Minibinder variants against an ImmA/IrrE family metallo-endopeptidase

The target, an ImmA/IrrE family metallo-endopeptidase from Eubacteriales: MGERERVKRLVAYCIRHYSTTDPFEIARQMKIQVQFGPLGEYAGCYLFAKNHRCIFINDCLEGPELLFVMAHELGHAIMHRKQNCYFLRNYTYLNSTVEREANLFSAYMVISDDFLLSRECCNSVEIADLYGCDYRTIEIRMKI

The starting 93-residue minibinder: QFKHIKLAPEERTLSNVSKVVAKLSEEQVAELLNEVAAAIAEEIDEEDASFKNFLLRGLQAGLESDDLEFQKAQASLGAFLFFWYKELVAEEN

Modelled complex:
Amino acid sequence: MGERERVKRLVAYCIRHYSTTDPFEIARQMKIQVQFGPLGEYAGCYLFAKNHRCIFINDCLEGPELLFVMAHELGHAIMHRKQNCYFLRNYTYLNSTVEREANLFSAYMVISDDFLLSRECCNSVEIADLYGCDYRTIEIRMKI
Amino acid sequence: QFKHIKLAPEERTLSNVSKVVAKLSEEQVAELLNEVAAAIAEEIDEEDASFKNFLLRGLQAGLESDDLEFQKAQASLGAFLFFWYKELVAEEN
């Protein structure tokens, strides 16, 4: 089973289990600490120490970008529990498996099938700009 | 606990730390980066080596950068995360 299918199934399970697509609510139910602050060039980060999970989100973020970054960090909390990660504000696609999985997790959680199927004349670049992520993540997500 | 950060324990949020650091001179930021790195190296337990090394890499990147805003971000995050870690240790006891 490929990377896309594994992450897609995991997201479907999470949405079903927690009865929401809202990554902030999922984090709350999982007792993952979430804090906001000025993170400079980082969009967010996920940290693990002393068996505690904490997500930090840049307080300049809003709208679709905020939602995407939050779900990206939640992806780390679920799939990469013990790995400490920075997420660069202007660099949402990384060449590592860890970051690619977190991007896919986010794309499947916060970008609905209905949104993708209803968008006329919108390409992966336009959707990527809206969510603040790499267009290649959106190309994979569009395979529904 | 740090020379350039005078905040009561309950005030040590990322936002408040960042506000203090934002006002520091380039020289003071460099001093803070070194002080935070030293504290992390000395006071974070070896069982948390992954977290420790992650923080040290960020502080080193700040020290090697010539971008003051990047240095301030690394100093702020490093200092805050050190405070956060110390709170976790205190709660274990």
């Amino acid at each position: 089973m490929g990377e896309r299918e594994r992450v897609k199934r995991l997201v479907a399970y999470c949405i079903r289990h927690y009865s929401t697509t809202d990554p902030f609510e999922i984090a709350r139910q999982m007792k993952i600490q979430v804090q906001f602050g000025p993170l400079g060039e980082y969009a967010g980060c996920y940290l693990f120490a002393k068996n505690h999970r904490c997500i930090f989100i840049n307080d300049c973020l809003e709208g679709p970008e905020l939602l995407f970054v939050m779900a990206h960090e939640l992806g780390h909390a679920i799939m990469h529990r013990k790995q400490n990660c920075y997420f660069l504000r202007n660099y949402t696609y990384l060449n590592s498996t860890v970051e690619r999985e977190a991007n896919l997790f986010s794309a499947y959680m916060v970008i609905s099938d209905d949104f993708l199927l209803s968008r006329e004349c919108c390409n992966s670049v336009e959707i990527a700009d809206l969510y603040g992520c790499d267009y290649r993540t959106i190309e994979i997500r569009m395979k529904i | 606990q740090f020379k350039h950060i005078k905040l009561a324990p309950e005030e040590r949020t990322l936002s408040n730390v960042s506000k203090v650091v934002a006002k520091l001179s380039e020289e003071q930021v460099a001093e803070l980066l070194n002080e935070v790195a030293a504290a992390i190296a000395e006071e974070i337990d070896e069982e948390d080596a992954s977290f420790k090394n992650f923080l040290l890499r960020g502080l080193q990147a700040g020290l090697e950068s010539d971008d003051l805003e990047f240095q301030k971000a690394q100093a702020s995050l490093g200092a805050f995360l050190f405070f956060w870690y110390k709170e976790l240790v205190a709660e274990e006891n």

The site is a group of target strands presenting Q35, F36, L47, A49, F56 and Y86, bordered by loops carrying L39, Y42 and K50. The binder covers it with helices 1, 3 and 4, while an acidic loop meets the lysine. All structures and effects here are model predictions, untested by experiment. Each round mutates the parent sequence, meaning the best design so far, and is judged against it.

Round 1. F70→Y with L88→N, both in helix 4, is computed to be unfavorable. The tyrosine stays against target E41 and now hydrogen-bonds to Y42. Leucine 88 lies against target A49, K50 and H52, whereas asparagine only grazes H52. Losing that nonpolar cover may be the cost, though the two mutations are not separated.

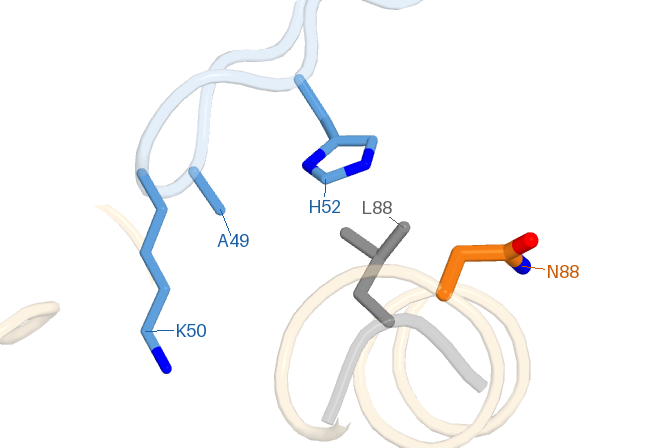
L88→N beside target A49, K50 and H52, with the old side chain gray, the new one orange and target residues blue. Throughout, dashed lines are the polar contacts of just the one model drawn; some don't hold up in repeat predictions, and the text doesn't count them.

Round 2. Pairing F51→Y in helix 3 with L88→A is also computed to be unfavorable. The ring at 51 keeps target A49 and adds L47, while alanine 88 retains target K50 and H52 but no longer reaches A49. Either the added hydroxyl or the shorter side chain could be responsible.

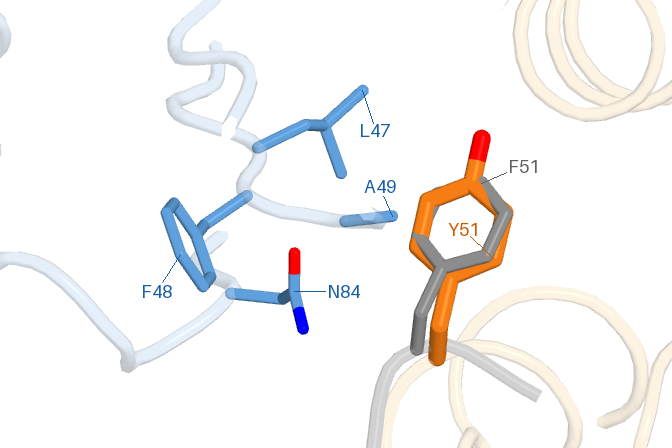
F51→Y with target L47, F48, A49 and N84.

Round 3. S15→M in helix 1, together with L88→E, is computed to be unfavorable. Serine has no steady partner, and methionine merely brushes target F36 and D59. Glutamate 88 keeps only a glancing contact with target H52 and does not pair with K50, which also loses its salt bridge to binder E92.

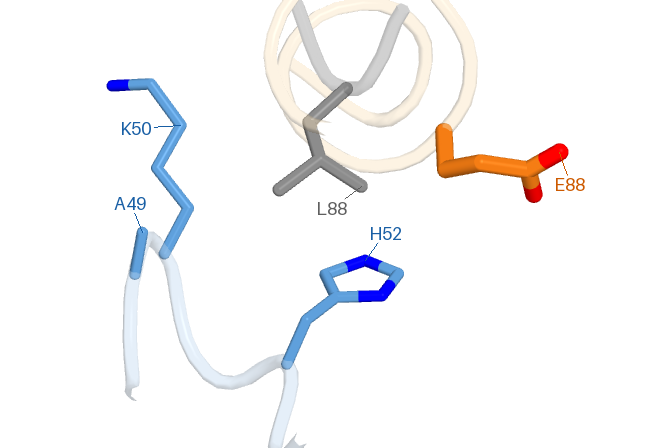
L88→E near target A49, K50 and H52.

Round 4. The computed effect of F54→E in helix 3 plus L88→S is unfavorable. Phenylalanine 54 nestles among target L47, N84, C85 and Y86; glutamate keeps only Y86, and its charge probably suits this patch poorly. Serine 88 gives up target A49 and may share the blame.

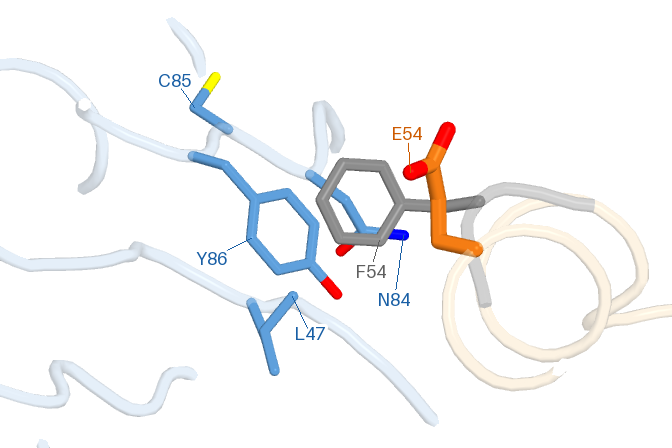
F54→E among target L47, N84, C85 and Y86.

Round 5. F80→A, in helix 4, is computed to be strongly favorable. Phenylalanine meets target Q35 and F56, alanine only F56. Meanwhile binder L14 gains a backbone hydrogen bond to target Q35 and contact with F36, and binder D48 bonds to the backbone of target K50. The bulky ring plausibly keeps helix 1 from settling against the target strand. A80 enters the parent sequence.

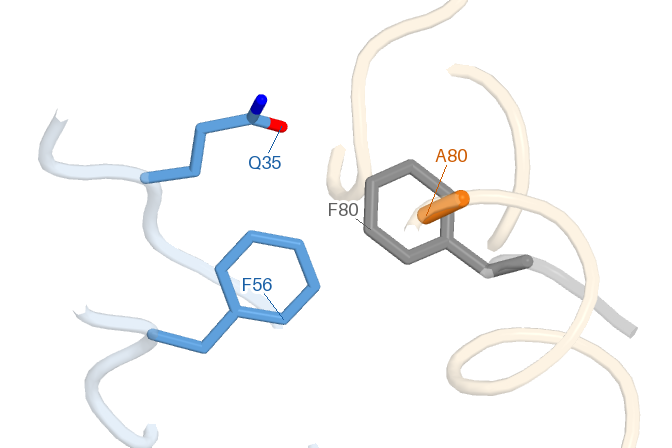
F80→A opposite target Q35 and F56.

Round 6. D48→N, in the acidic loop, is computed to be neutral. Asparagine preserves the hydrogen bond to the backbone of target K50 but loses the aspartate's salt bridge and packing there. Binder E47 lets go of the lysine too, so these charge pairs appear dispensable. The parent keeps D48.

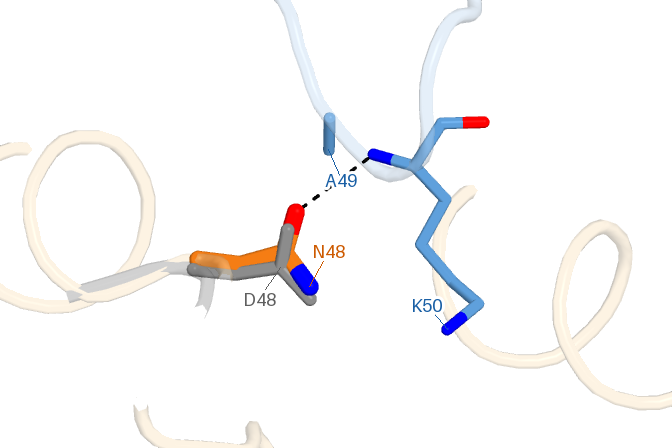
D48→N beside target A49 and K50.

Round 7. In helix 4, W84→F is computed to be strongly unfavorable. The indole spreads over target L47, A49, H52, R53 and C54, whereas phenylalanine reaches just Q33 and C54. As a lone mutation this is informative: aromatic character is not enough, and the broader ring system seems necessary to span these strands.

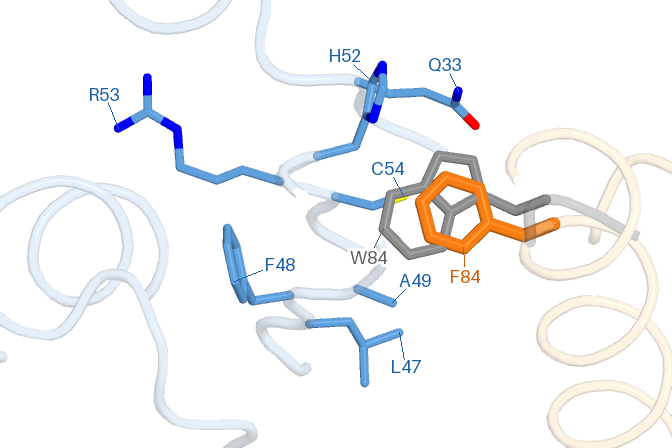
W84→F with target Q33, L47, A49, H52, R53 and C54.

Round 8. S15→R combined with L88→P is computed to be strongly unfavorable. Arginine retains the backbone hydrogen bond that serine now makes with target F36 and adds a salt bridge to D59. Proline, however, abandons target A49, K50 and H52, the binder shifts, and its D45 and E47 disengage from the lysine. Proline may distort helix 4 enough to outweigh anything arginine offers.

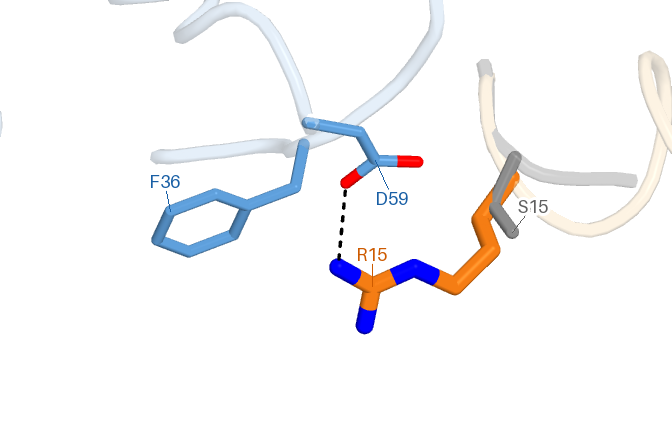
S15→R near target F36 and D59.

Round 9. D48→Q makes essentially no computed difference. Glutamine still rests against target K50 and hydrogen-bonds to its backbone, but the salt bridges from binder positions 47 and 48 disappear. As with asparagine, a neutral amide seems sufficient here. The parent is unchanged.

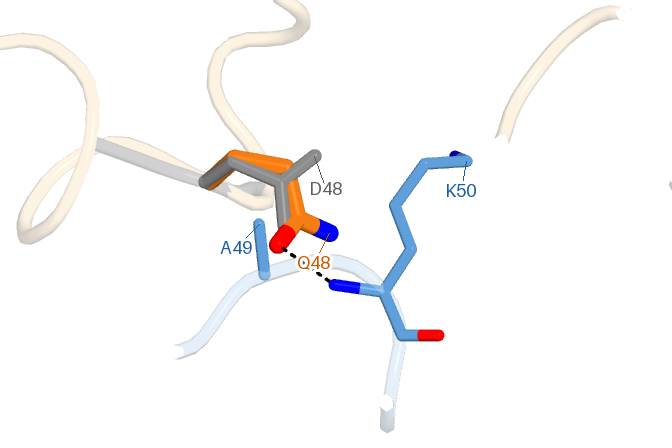
D48→Q alongside target A49 and K50.

Round 10. L14→H, in helix 1, is computed to be strongly unfavorable. Histidine keeps leucine's contacts with target F36, G37 and F56, as well as the backbone bond to Q35, and extends to P38 and L39. The contacts therefore do not explain the result; burying a polar imidazole in nonpolar surroundings is one possible cost.

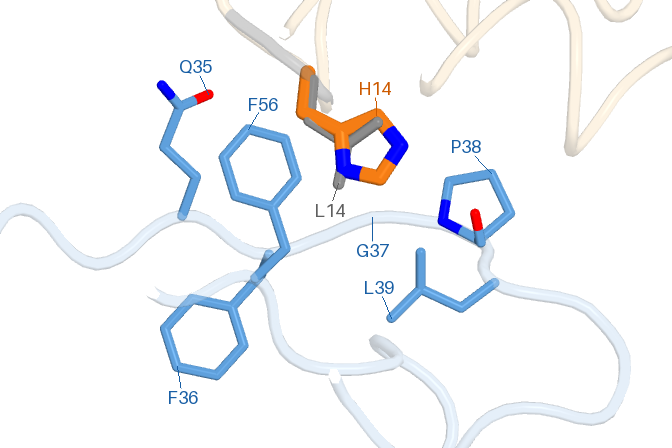
L14→H against target Q35 through L39 and F56.

Round 11. Together, L81→I and L88→D in helix 4 are computed to be neutral, and neither is kept. Isoleucine touches target L47 and F56 just as leucine does. Aspartate 88 exchanges target A49, K50 and H52 for a hydrogen bond to Q33. Leucine 88 is thus replaceable in this setting, perhaps because the new bond or the isoleucine compensates.

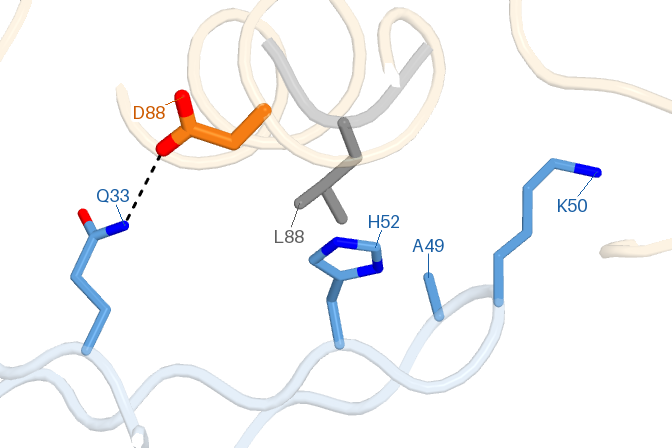
L88→D with target Q33, A49, K50 and H52.

Round 12. For D48→W with L88→H, the computed outcome is strongly unfavorable. Tryptophan leans on target A49 in place of the aspartate's hold on K50, and histidine retains only H52 of the leucine's target partners. The binder moves, and its D45 and E47 lose their salt bridges. The combined disruption around target K50 is a likely cause.

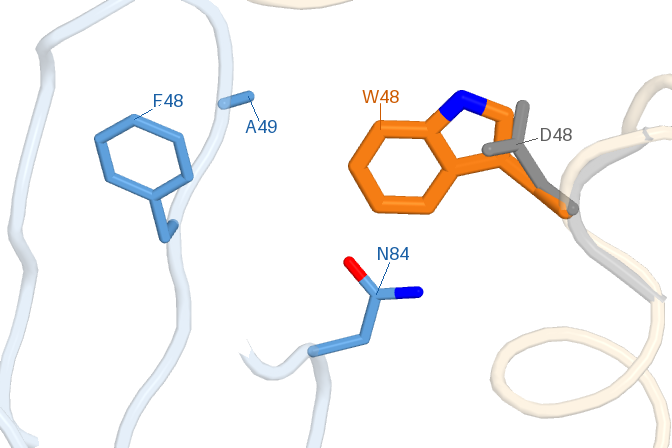
D48→W near target F48, A49 and N84, with the old binder superimposed on the new pose.

Round 13. E47→D, in the acidic loop, is computed to be neutral. The shorter side chain loses the salt bridge to target K50 and finds no lasting replacement, again suggesting that this pair contributes little. E47 stays.

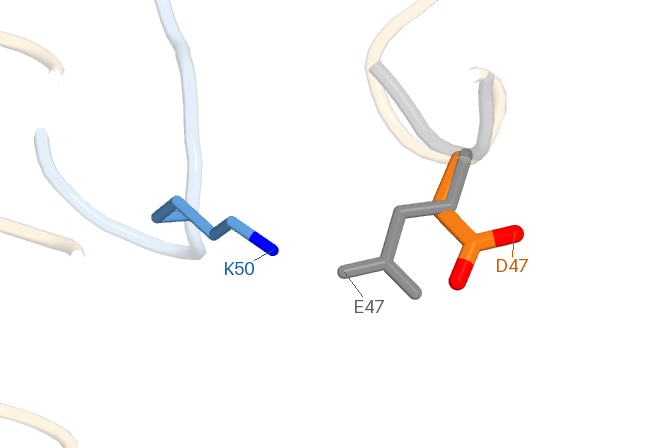
E47→D and target K50.

Round 14. L14→V alongside A80→G is computed to be strongly unfavorable. Valine still reaches target F56 but loses F36, G37 and the backbone bond to Q35. Glycine drops alanine's contact with target F56 and may loosen helix 4. Both mutations thin the same part of the interface, so neither can be singled out.

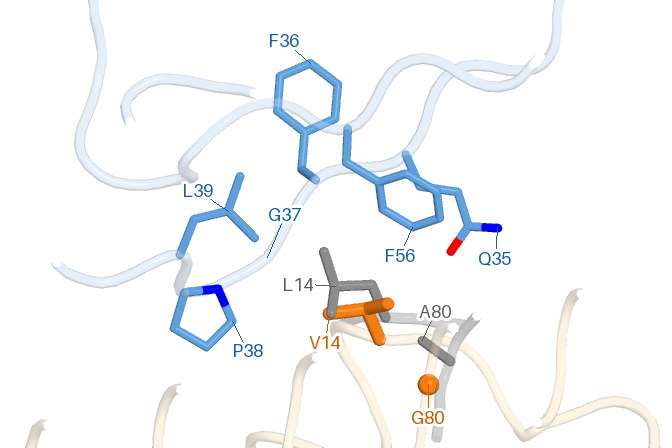
L14→V and A80→G facing target Q35 through L39 and F56.

Round 15. L77→I with L81→G, a turn apart in helix 4, is computed to be favorable. Isoleucine 77 keeps target F56 and Y86 and adds L39, while glycine 81 scarcely meets the leucine's former target partners, L47 and F56. Binder F51, F54 and F70 gain contact with target N84, C45 and Y42, respectively. Less bulk at 81 may let these rings settle, or isoleucine may simply fit better. Both mutations join the parent sequence.

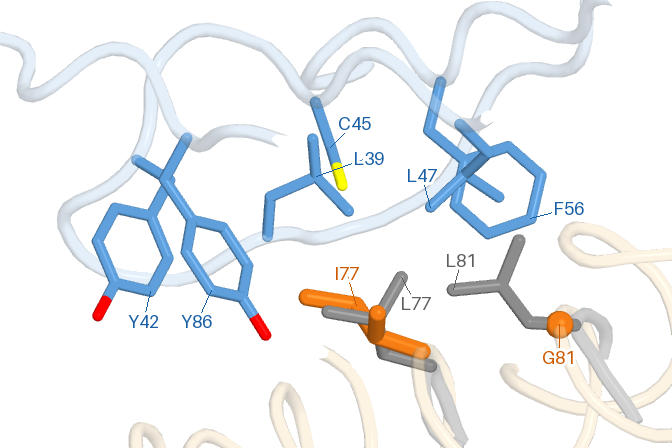
L77→I and L81→G with target L39, Y42, C45, L47, F56 and Y86.

Round 16. F51→L, in helix 3, is computed to be neutral. Leucine reaches target L47, A49 and N84 just as phenylalanine does, so hydrophobic bulk apparently serves without a ring. The parent retains F51.

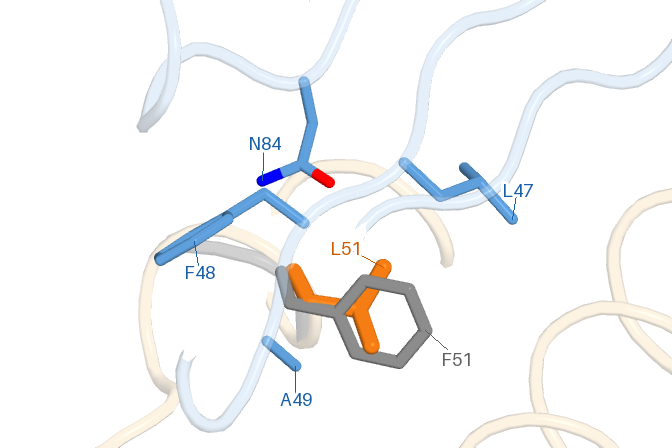
F51→L beside target L47, F48, A49 and N84.

The best design is that of round 15, carrying L77→I, F80→A and L81→G. It is computed to be far more favorable than the start, and its interface is predicted with confidence.

Its sequence: QFKHIKLAPEERTLSNVSKVVAKLSEEQVAELLNEVAAAIAEEIDEEDASFKNFLLRGLQAGLESDDLEFQKAQASIGAAGFFWYKELVAEEN

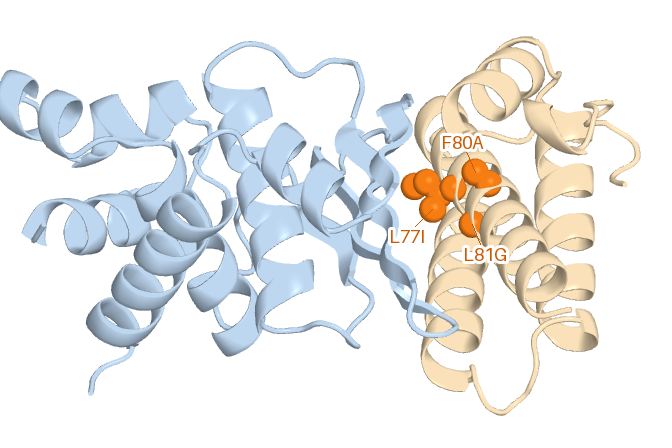
The final complex, with the target pale blue, the binder pale orange and side chains that differ from the start as orange spheres.

The predictions favor a close, largely nonpolar fit over the target's strands. Binder position 84 wants tryptophan across target L47, A49 and H52 through C54. Position 14 does best as leucine against target F36, G37 and F56, with the backbone at 14 and 15 hydrogen-bonded to that strand edge. Opposite target F56, the middle of helix 4 should be slim: alanine at 80, and glycine at 81 when accompanied by isoleucine at 77. Phenylalanine or leucine serves at 51. Binder F54 and L88 are sensible to keep, although both are changed only in paired mutations, and one pair replacing L88 is neutral.

Around target K50, the predictions favor a polar residue at binder position 48 that can hydrogen-bond to the lysine's backbone, while the salt bridges from 47 and 48 look optional. They argue against phenylalanine at 80 or 84 and histidine at 14. With less certainty, because the evidence comes from pairs, they also discourage glutamate at 54, tryptophan at 48, proline at 88, and shrinking 14 and 80 together.